Side-chain replacements in a minibinder against a bacterial protein adenylyltransferase

The starting design was a 91-residue minibinder that lay with its second helix across a largely helical surface of a bacterial protein adenylyltransferase. All structures and binding effects described here were computed, not measured, and may be mistaken.

Target sequence: MSKYQFKASDIYLPGTDIPKNRLGIDDAELLHEIETNLLIASYRIQVSELQPDTRFDEAYFIGLHKHTFASLYDWAGEYRSEDMSKGGSLFCLAQHLPAQMKRLFHNLEQEQFLRQANSAAKKHFAERLAYYQCELIALHPFYELNGRITRQFFDLIAIANGY

Starting binder sequence: MSFLRRIRFRFGGAFIAFNFLISLAVFASRRGNRRAERRLEELKDEFLDDDDIDDFEELLEELIEEFRDDPEFREALEAAKRGFKRRKRRR

Folding the sequences together gives this model.
Amino acid sequence: MSKYQFKASDIYLPGTDIPKNRLGIDDAELLHEIETNLLIASYRIQVSELQPDTRFDEAYFIGLHKHTFASLYDWAGEYRSEDMSKGGSLFCLAQHLPAQMKRLFHNLEQEQFLRQANSAAKKHFAERLAYYQCELIALHPFYELNGRITRQFFDLIAIANGY
Amino acid sequence: MSFLRRIRFRFGGAFIAFNFLISLAVFASRRGNRRAERRLEELKDEFLDDDDIDDFEELLEELIEEFRDDPEFREALEAAKRGFKRRKRRR
Repeated sequence: MSKYQFKASDIYLPGTDIPKNRLGIDDAELLHEIETNLLIASYRIQVSELQPDTRFDEAYFIGLHKHTFASLYDWAGEYRSEDMSKGGSLFCLAQHLPAQMKRLFHNLEQEQFLRQANSAAKKHFAERLAYYQCELIALHPFYELNGRITRQFFDLIAIANGY
Repeated sequence: MSFLRRIRFRFGGAFIAFNFLISLAVFASRRGNRRAERRLEELKDEFLDDDDIDDFEELLEELIEEFRDDPEFREALEAAKRGFKRRKRRR
């Protein structure tokens, strides 16, 4: 059974869970290793470019996915246009993604991107970070790599807060 | 060499080109292709020293000829060239 319950998405090689890609790779293990190396390179760059006033907004989040994976996937940085589900649970409907993503990032900005006045608020920071990470994972905005890019995004927020 | 300073150069094409080199290097390493892997590592270092993105497509053409005796890697290079051209038009 495929990872997702969609039958005929144009983004996958026929009959597989392997995304079509710019290198024509049909070997899942190789593709996964390439993705991992791209993530490592992107992470190093983003850590080096963190500033005290870096805005962890929607454009920043989209940019992580886009710039990390544009060499590999035509849909890098683009929200999915198809509904998706996993394990019997439906993710956010594609038609609602723009509004729901906008709302989530509006709320994150209203919380100053989780920036803390002092490090003594560690438990509160962890609770708020977990809340936003779970919300973003549940929205599942891209065709693939949602978990990995979401974890990277919140790791960067944690680093920006001294963690 | 300041790897991080050069990577901060934020022309989308330059970062995308560098990511193609990463992808090709992993491909070569996974296939045990040491000749291709060494060549790609050299190019990654050279690319970090030069931010002229207009040269990357020419570099791929040069590599395709250099590796004409390696059908599998040559095809990976051809695929990367096609993918880079499509991404370039989107900018």

Along the binder's second helix, F15, I16, N19, F20, I22, V26 and F27 covered a mostly nonpolar stretch of the target that included L30, I34, L38, I45, H67 and S71. At one end, binder I7 and R10 reached target I45 and E49; at the other, binder R30 paired with target E29 and E33. The binder's fifth helix ran beside the target loop carrying R22 and L23.

1. Predicted affinity after R8Y stood level with that of the starting design. The loop arginine had only grazed target E49, and the tyrosine found no lasting partner. The salt bridge from binder R10 to E49 also disappeared, suggesting that charge pairing at this edge counted for little. The starting design was retained.

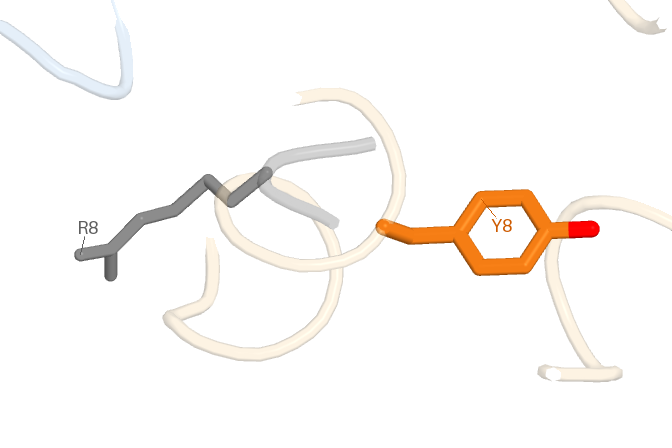
R8Y, with the old binder laid onto the new pose and no target residue near enough to draw; in all close-ups the old side chain is gray, the new one orange and target residues blue. These views use one predicted model apiece and draw its polar contacts as dashes; the text counts only contacts that most of the models share.

2. In simulations of the complex, the S23I mutant was predicted to bind far more favorably than the starting design. The serine, on the second helix, had scarcely reached target L23, I34, L38 and S71, whereas isoleucine nestled against all of them and L72. A larger nonpolar side chain probably filled a hydrophobic hollow that serine had left vacant. This outweighed the loss of the binder's R10 salt bridge and of a hydrogen bond from its G83 backbone to target R22. The mutant became the best design so far.

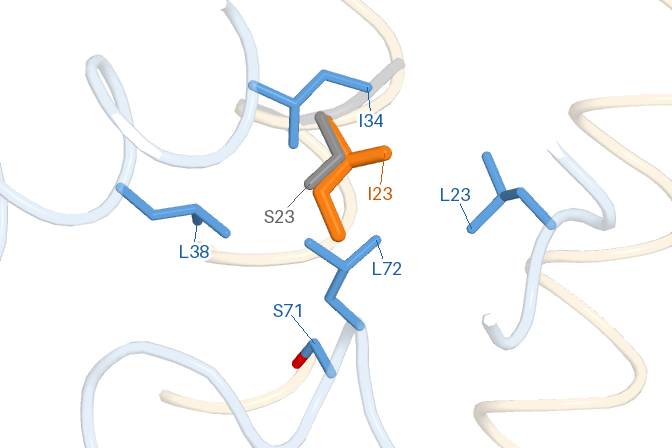
S23I among target L23, I34, L38, S71 and L72.

3. Applied together, R30H and K44I were predicted to be beneficial for binding. On the second helix, histidine gave up arginine's salt bridges to target E29 and E33, but stayed against E29 and L30 and hydrogen-bonded to E33. Binder position 44, on the third helix, had no persistent target contact with either side chain. The pose shifted, and binder R31 gained a salt bridge to target D27. The compact histidine may have allowed a better seating, but neither replacement was tested alone. Both were carried forward.

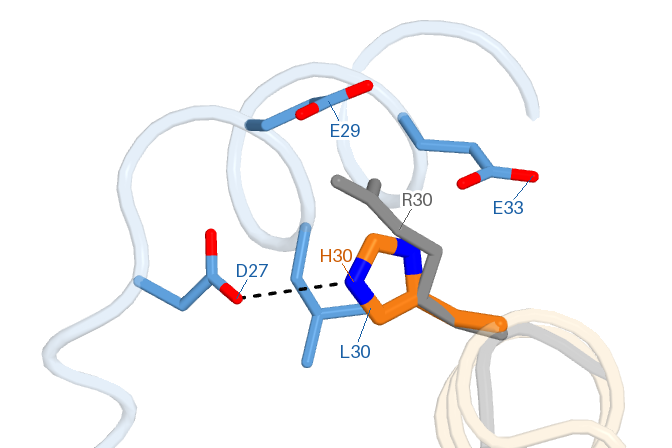
R30H beside target D27, E29, L30 and E33.

4. With R10L and I23S, computed affinity fell far below that of the best design so far. Leucine in the binder's loop lost arginine's contact with target E49, while serine withdrew from L72 and only skimmed the rest of the hollow. The backbone of binder I16 also lost a hydrogen bond to target S71. Given the second mutant, emptying the hollow was the likelier cause, although R10L may have contributed. Neither was kept.

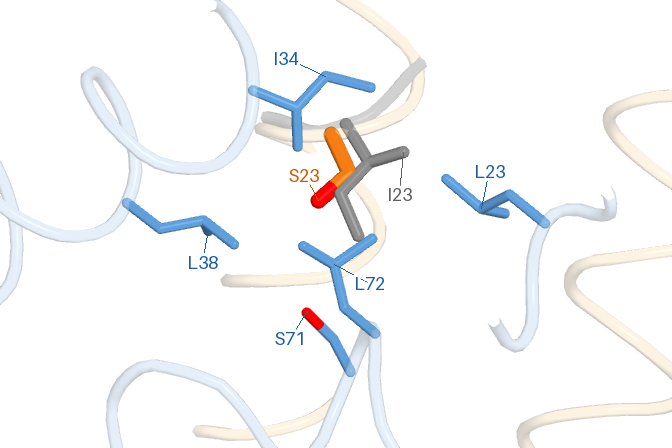
I23S facing target L23, I34, L38, S71 and L72.

5. The V26H mutant was computed to bind less favorably than the best design so far. Valine on the second helix had rested against target E33, I34 and N37; histidine kept these neighbors and added hydrogen bonds to E33 and N37. Elsewhere, binder F15 exchanged target H67 for A41, F27 reached target I25, and the hydrogen bonds from binder I16 and N19 to target S71 and H67 were lost. The bulkier ring seemed to disturb the helix's fit more than its new bonds could repay, and valine was retained.

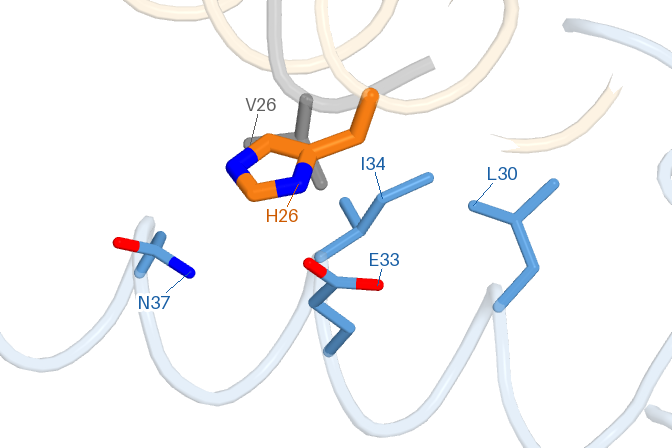
V26H near target L30, E33, I34 and N37.

6. L4R was predicted to be neutral for binding. Leucine on the first helix had lain against target I40 and A41, with its backbone hydrogen-bonded to R44. Arginine held none of these contacts, while binder R87 came to rest against target R22. Either the leucine contributed little or the new contact offset its loss. The replacement was not adopted.

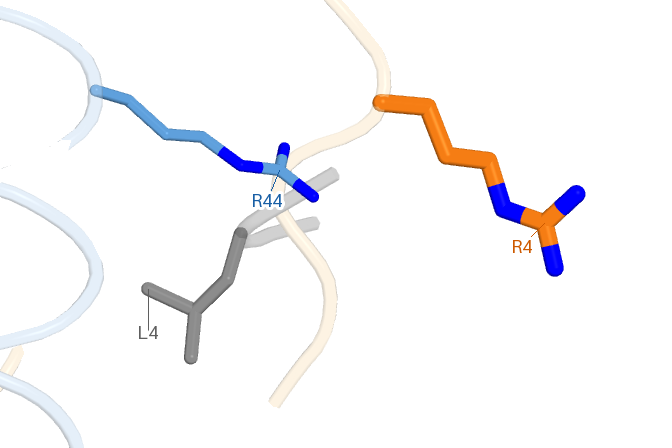
L4R near target R44, with the old binder laid onto the new pose.

7. Modelled affinity after F11L was about equal to that of the best design so far. The loop phenylalanine had leaned on target I45, whereas the smaller leucine merely brushed E49. This aromatic contact appeared dispensable, perhaps because other binder residues also covered I45. Phenylalanine stayed.

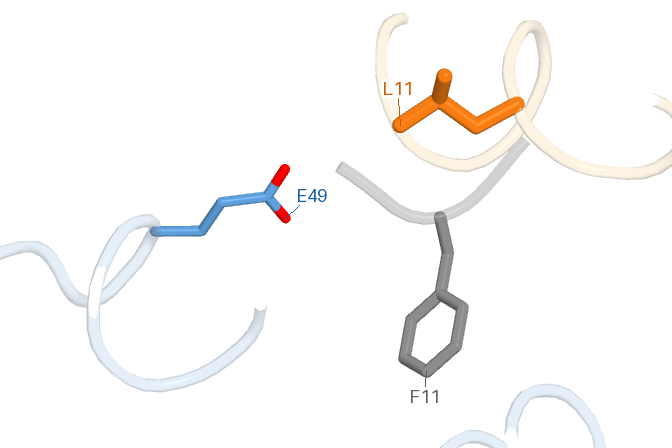
F11L near target E49, with the old binder laid onto the new pose.

8. In the simulated complex, the R86E mutant was predicted to bind more favorably than the best design so far. Arginine on the fifth helix had sat at the fringe of target R22, a like charge, and glutamate formed a salt bridge with it. Binder R87 also settled against target R22 and S71. Turning repulsion into attraction plausibly explained the gain, despite the glutamate's proximity to target D74 and the loss of the binder's I16 hydrogen bond to S71. R86E was carried forward.

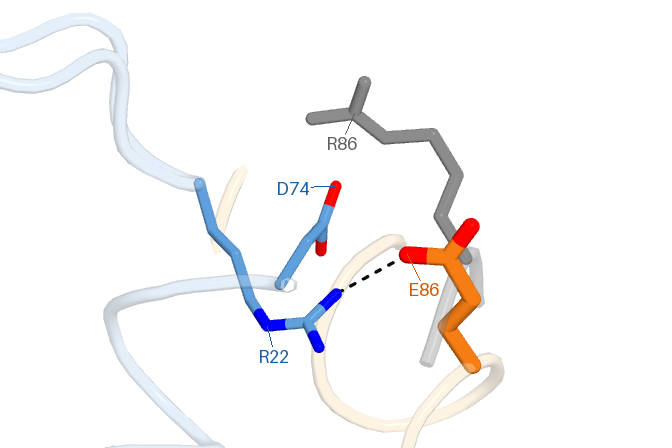
R86E with target R22 and D74.

9. The pair F9S and N19F was predicted to be severely detrimental to binding. Binder F9, in the loop, had touched target I45, and N19, on the second helix, had lain against target L38. The mutant could not be placed reliably on the target, so its contacts could not be read, and this result alone could not distinguish the removal of one ring from the addition of another. Both were discarded.

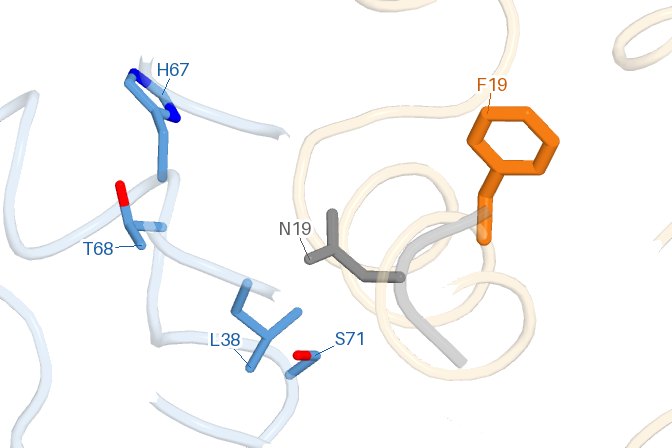
N19F with target L38, H67, T68 and S71.

10. Predicted affinity after N19F alone lay far below that of the best design so far, again without a dependable binding arrangement. This replacement was therefore sufficient for the loss, leaving the effect of F9S unknown. Asparagine had fitted beside target L38 and, in earlier designs, hydrogen-bonded to the backbone of H67. Phenylalanine was probably too large for that space and could not offer the same bond. Asparagine was retained.

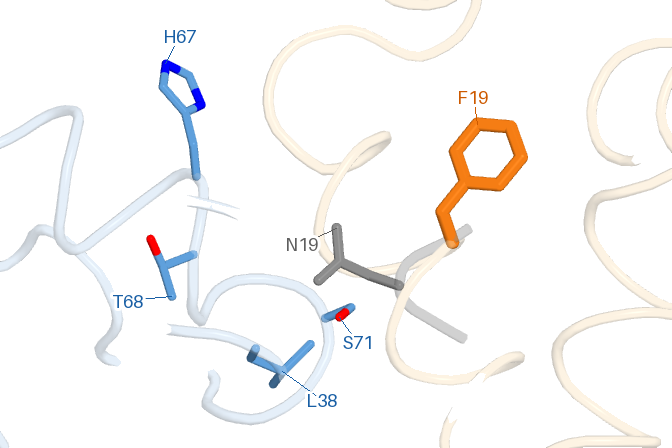
N19F alone, with target L38, H67, T68 and S71.

11. From simulations, the I7V mutant was expected to bind about as favorably as the best design so far. Shortening this loop side chain by one carbon preserved its contact with target I45 but gave up A41, which apparently mattered little. The design was left unchanged.

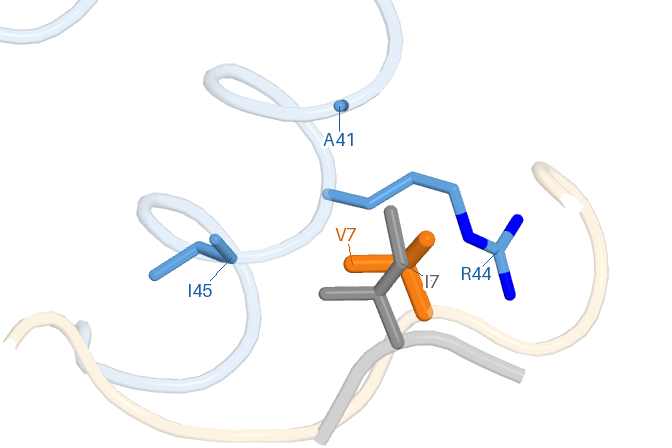
I7V beside target A41, R44 and I45.

12. In combination, R5E and G83I were predicted to be strongly detrimental. Binder R5, on the first helix, had been in marginal contact with target R44, and glutamate formed no stable pair with it despite the opposite charge. On the fifth helix, isoleucine pressed against target R22 and L23, where glycine had hardly met R22. Binder I7, F9 and F11 all lost hold of target I45. Either replacement could have unsettled that loop, and neither was kept.

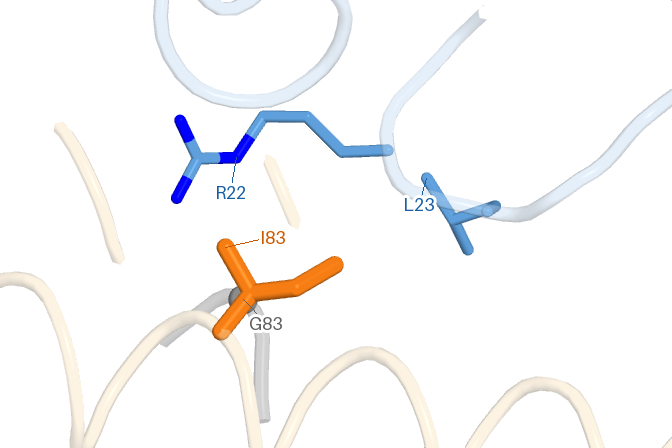
G83I beside target R22 and L23.

13. After G83I alone, computed affinity also stood far below that of the best design so far. Isoleucine again met target R22, but binder I23 lost target L72, and binder H30 lost both its contact with E29 and its hydrogen bond to E33. A side chain here seemed to act as a wedge, loosening the second helix. It could account for the preceding loss without R5E, and glycine was retained.

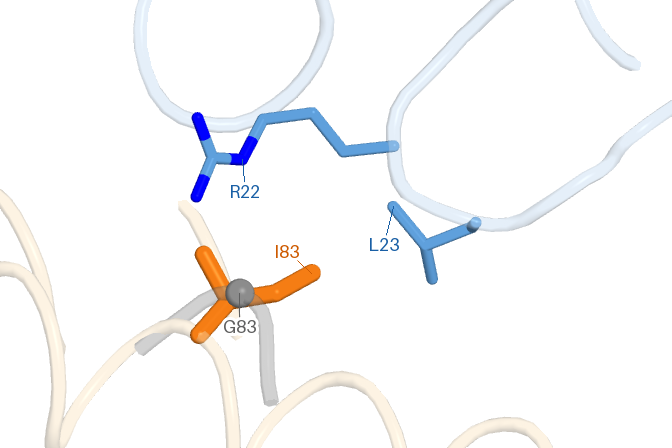
G83I alone, with target R22 and L23.

14. The mutant carrying I7V and N19F was computed to bind far less favorably than the best design so far. No trustworthy placement emerged to show what became of binder position 7 at target A41 and I45, or of position 19 at L38. Since I7V alone had been neutral and N19F alone very damaging in the predictions, the phenylalanine was the probable cause. The pair was rejected.

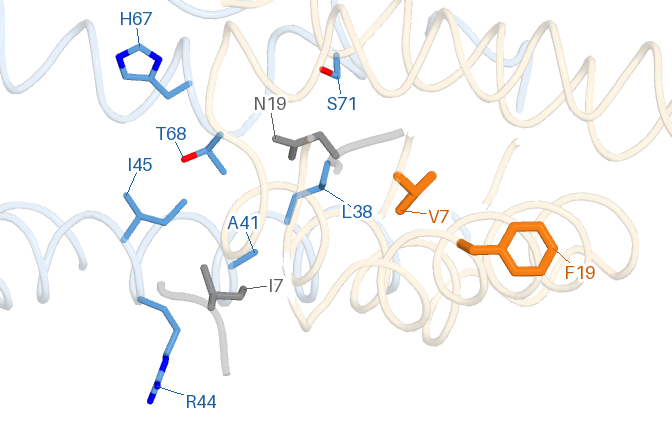
N19F and I7V, with the mutant laid onto the earlier design's pose, near target L38, A41, I45, H67 and S71.

15. For V26T, the predicted effect on binding was neutral. Threonine, close to valine in size and branching, remained against target E33 and I34 and hydrogen-bonded to N37. Set beside V26H, this suggested that the site tolerated polarity more readily than bulk. Valine was kept.

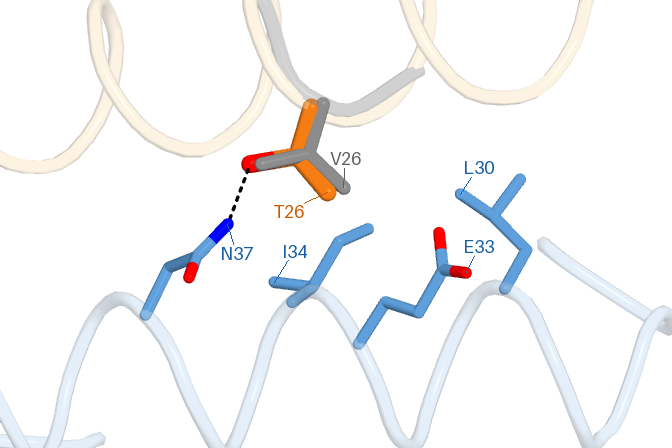
V26T among target L30, E33, I34 and N37.

16. Expected affinity after R31K remained level with that of the best design so far. Arginine on the second helix had formed a salt bridge with target D27, whereas lysine only glanced off target L30. The bridge appeared to add little, as is common for ion pairs exposed to water. Lysine was not adopted.

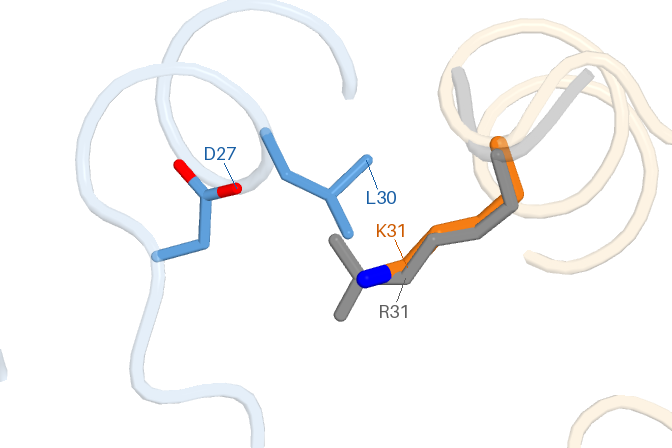
R31K near target D27 and L30.

17. In simulations, the mutant with R5P and R31G was predicted to bind far less favorably than the best design so far, and it took up no reliable position. The arginines had made a faint contact with target R44 and a salt bridge with target D27, respectively. Losing that bridge had been tolerated with lysine, so contacts alone explained little. Proline and glycine both tend to destabilize helices, and either could have weakened the binder's fold. Neither was kept.

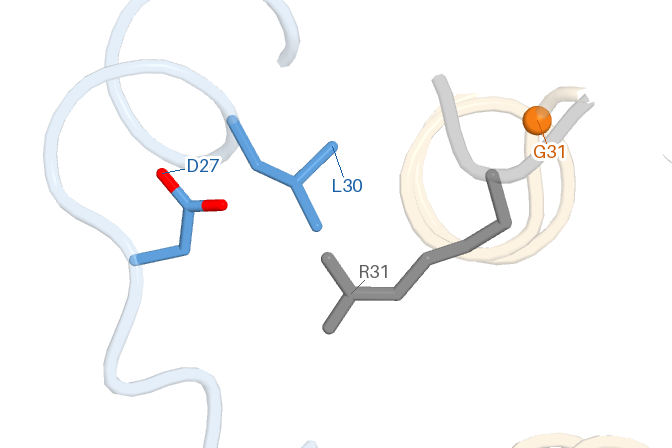
R31G near target D27 and L30, with the mutant laid onto the earlier design's pose.

The best design overall was the eighth mutant, carrying S23I, R30H, K44I and R86E. It was predicted to bind far better than the starting design, and its interface was modelled with confidence.

Final binder sequence: MSFLRRIRFRFGGAFIAFNFLIILAVFASHRGNRRAERRLEELIDEFLDDDDIDDFEELLEELIEEFRDDPEFREALEAAKRGFKERKRRR

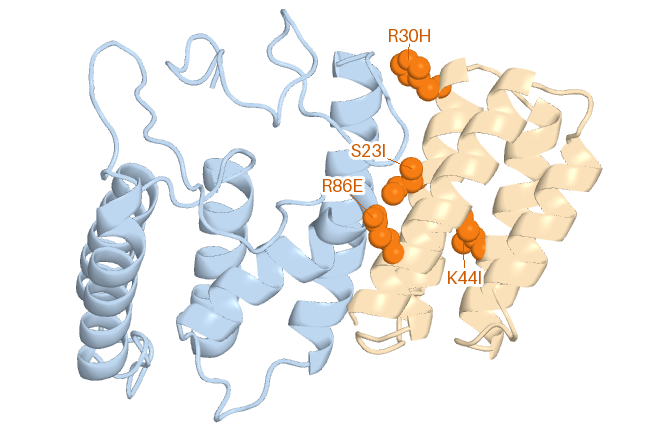
The final complex, with the target pale blue, the binder pale orange and side chains that differ from the start as orange spheres.

Taken together, the predictions favored a closely seated second helix, with isoleucine at binder position 23 filling the hollow of target L23, I34, L38, S71 and L72. Around it they favored compact side chains: asparagine at 19, and valine or threonine at 26. Binder F15, F20, I22 and F27 completed this face but were never varied. On the fifth helix, glycine at 83 left room for the target loop, and glutamate at 86 complemented target R22. Histidine at 30 suited the acidic patch around target E33, though it was favored only together with K44I. Peripheral positions 4, 7, 8, 11 and 31 each tolerated a replacement without gain. The predictions argued against leaving the hollow empty, against added bulk at 19, 26 or 83 even where it made new contacts, and, less certainly, against introducing proline or glycine into the binder's helices.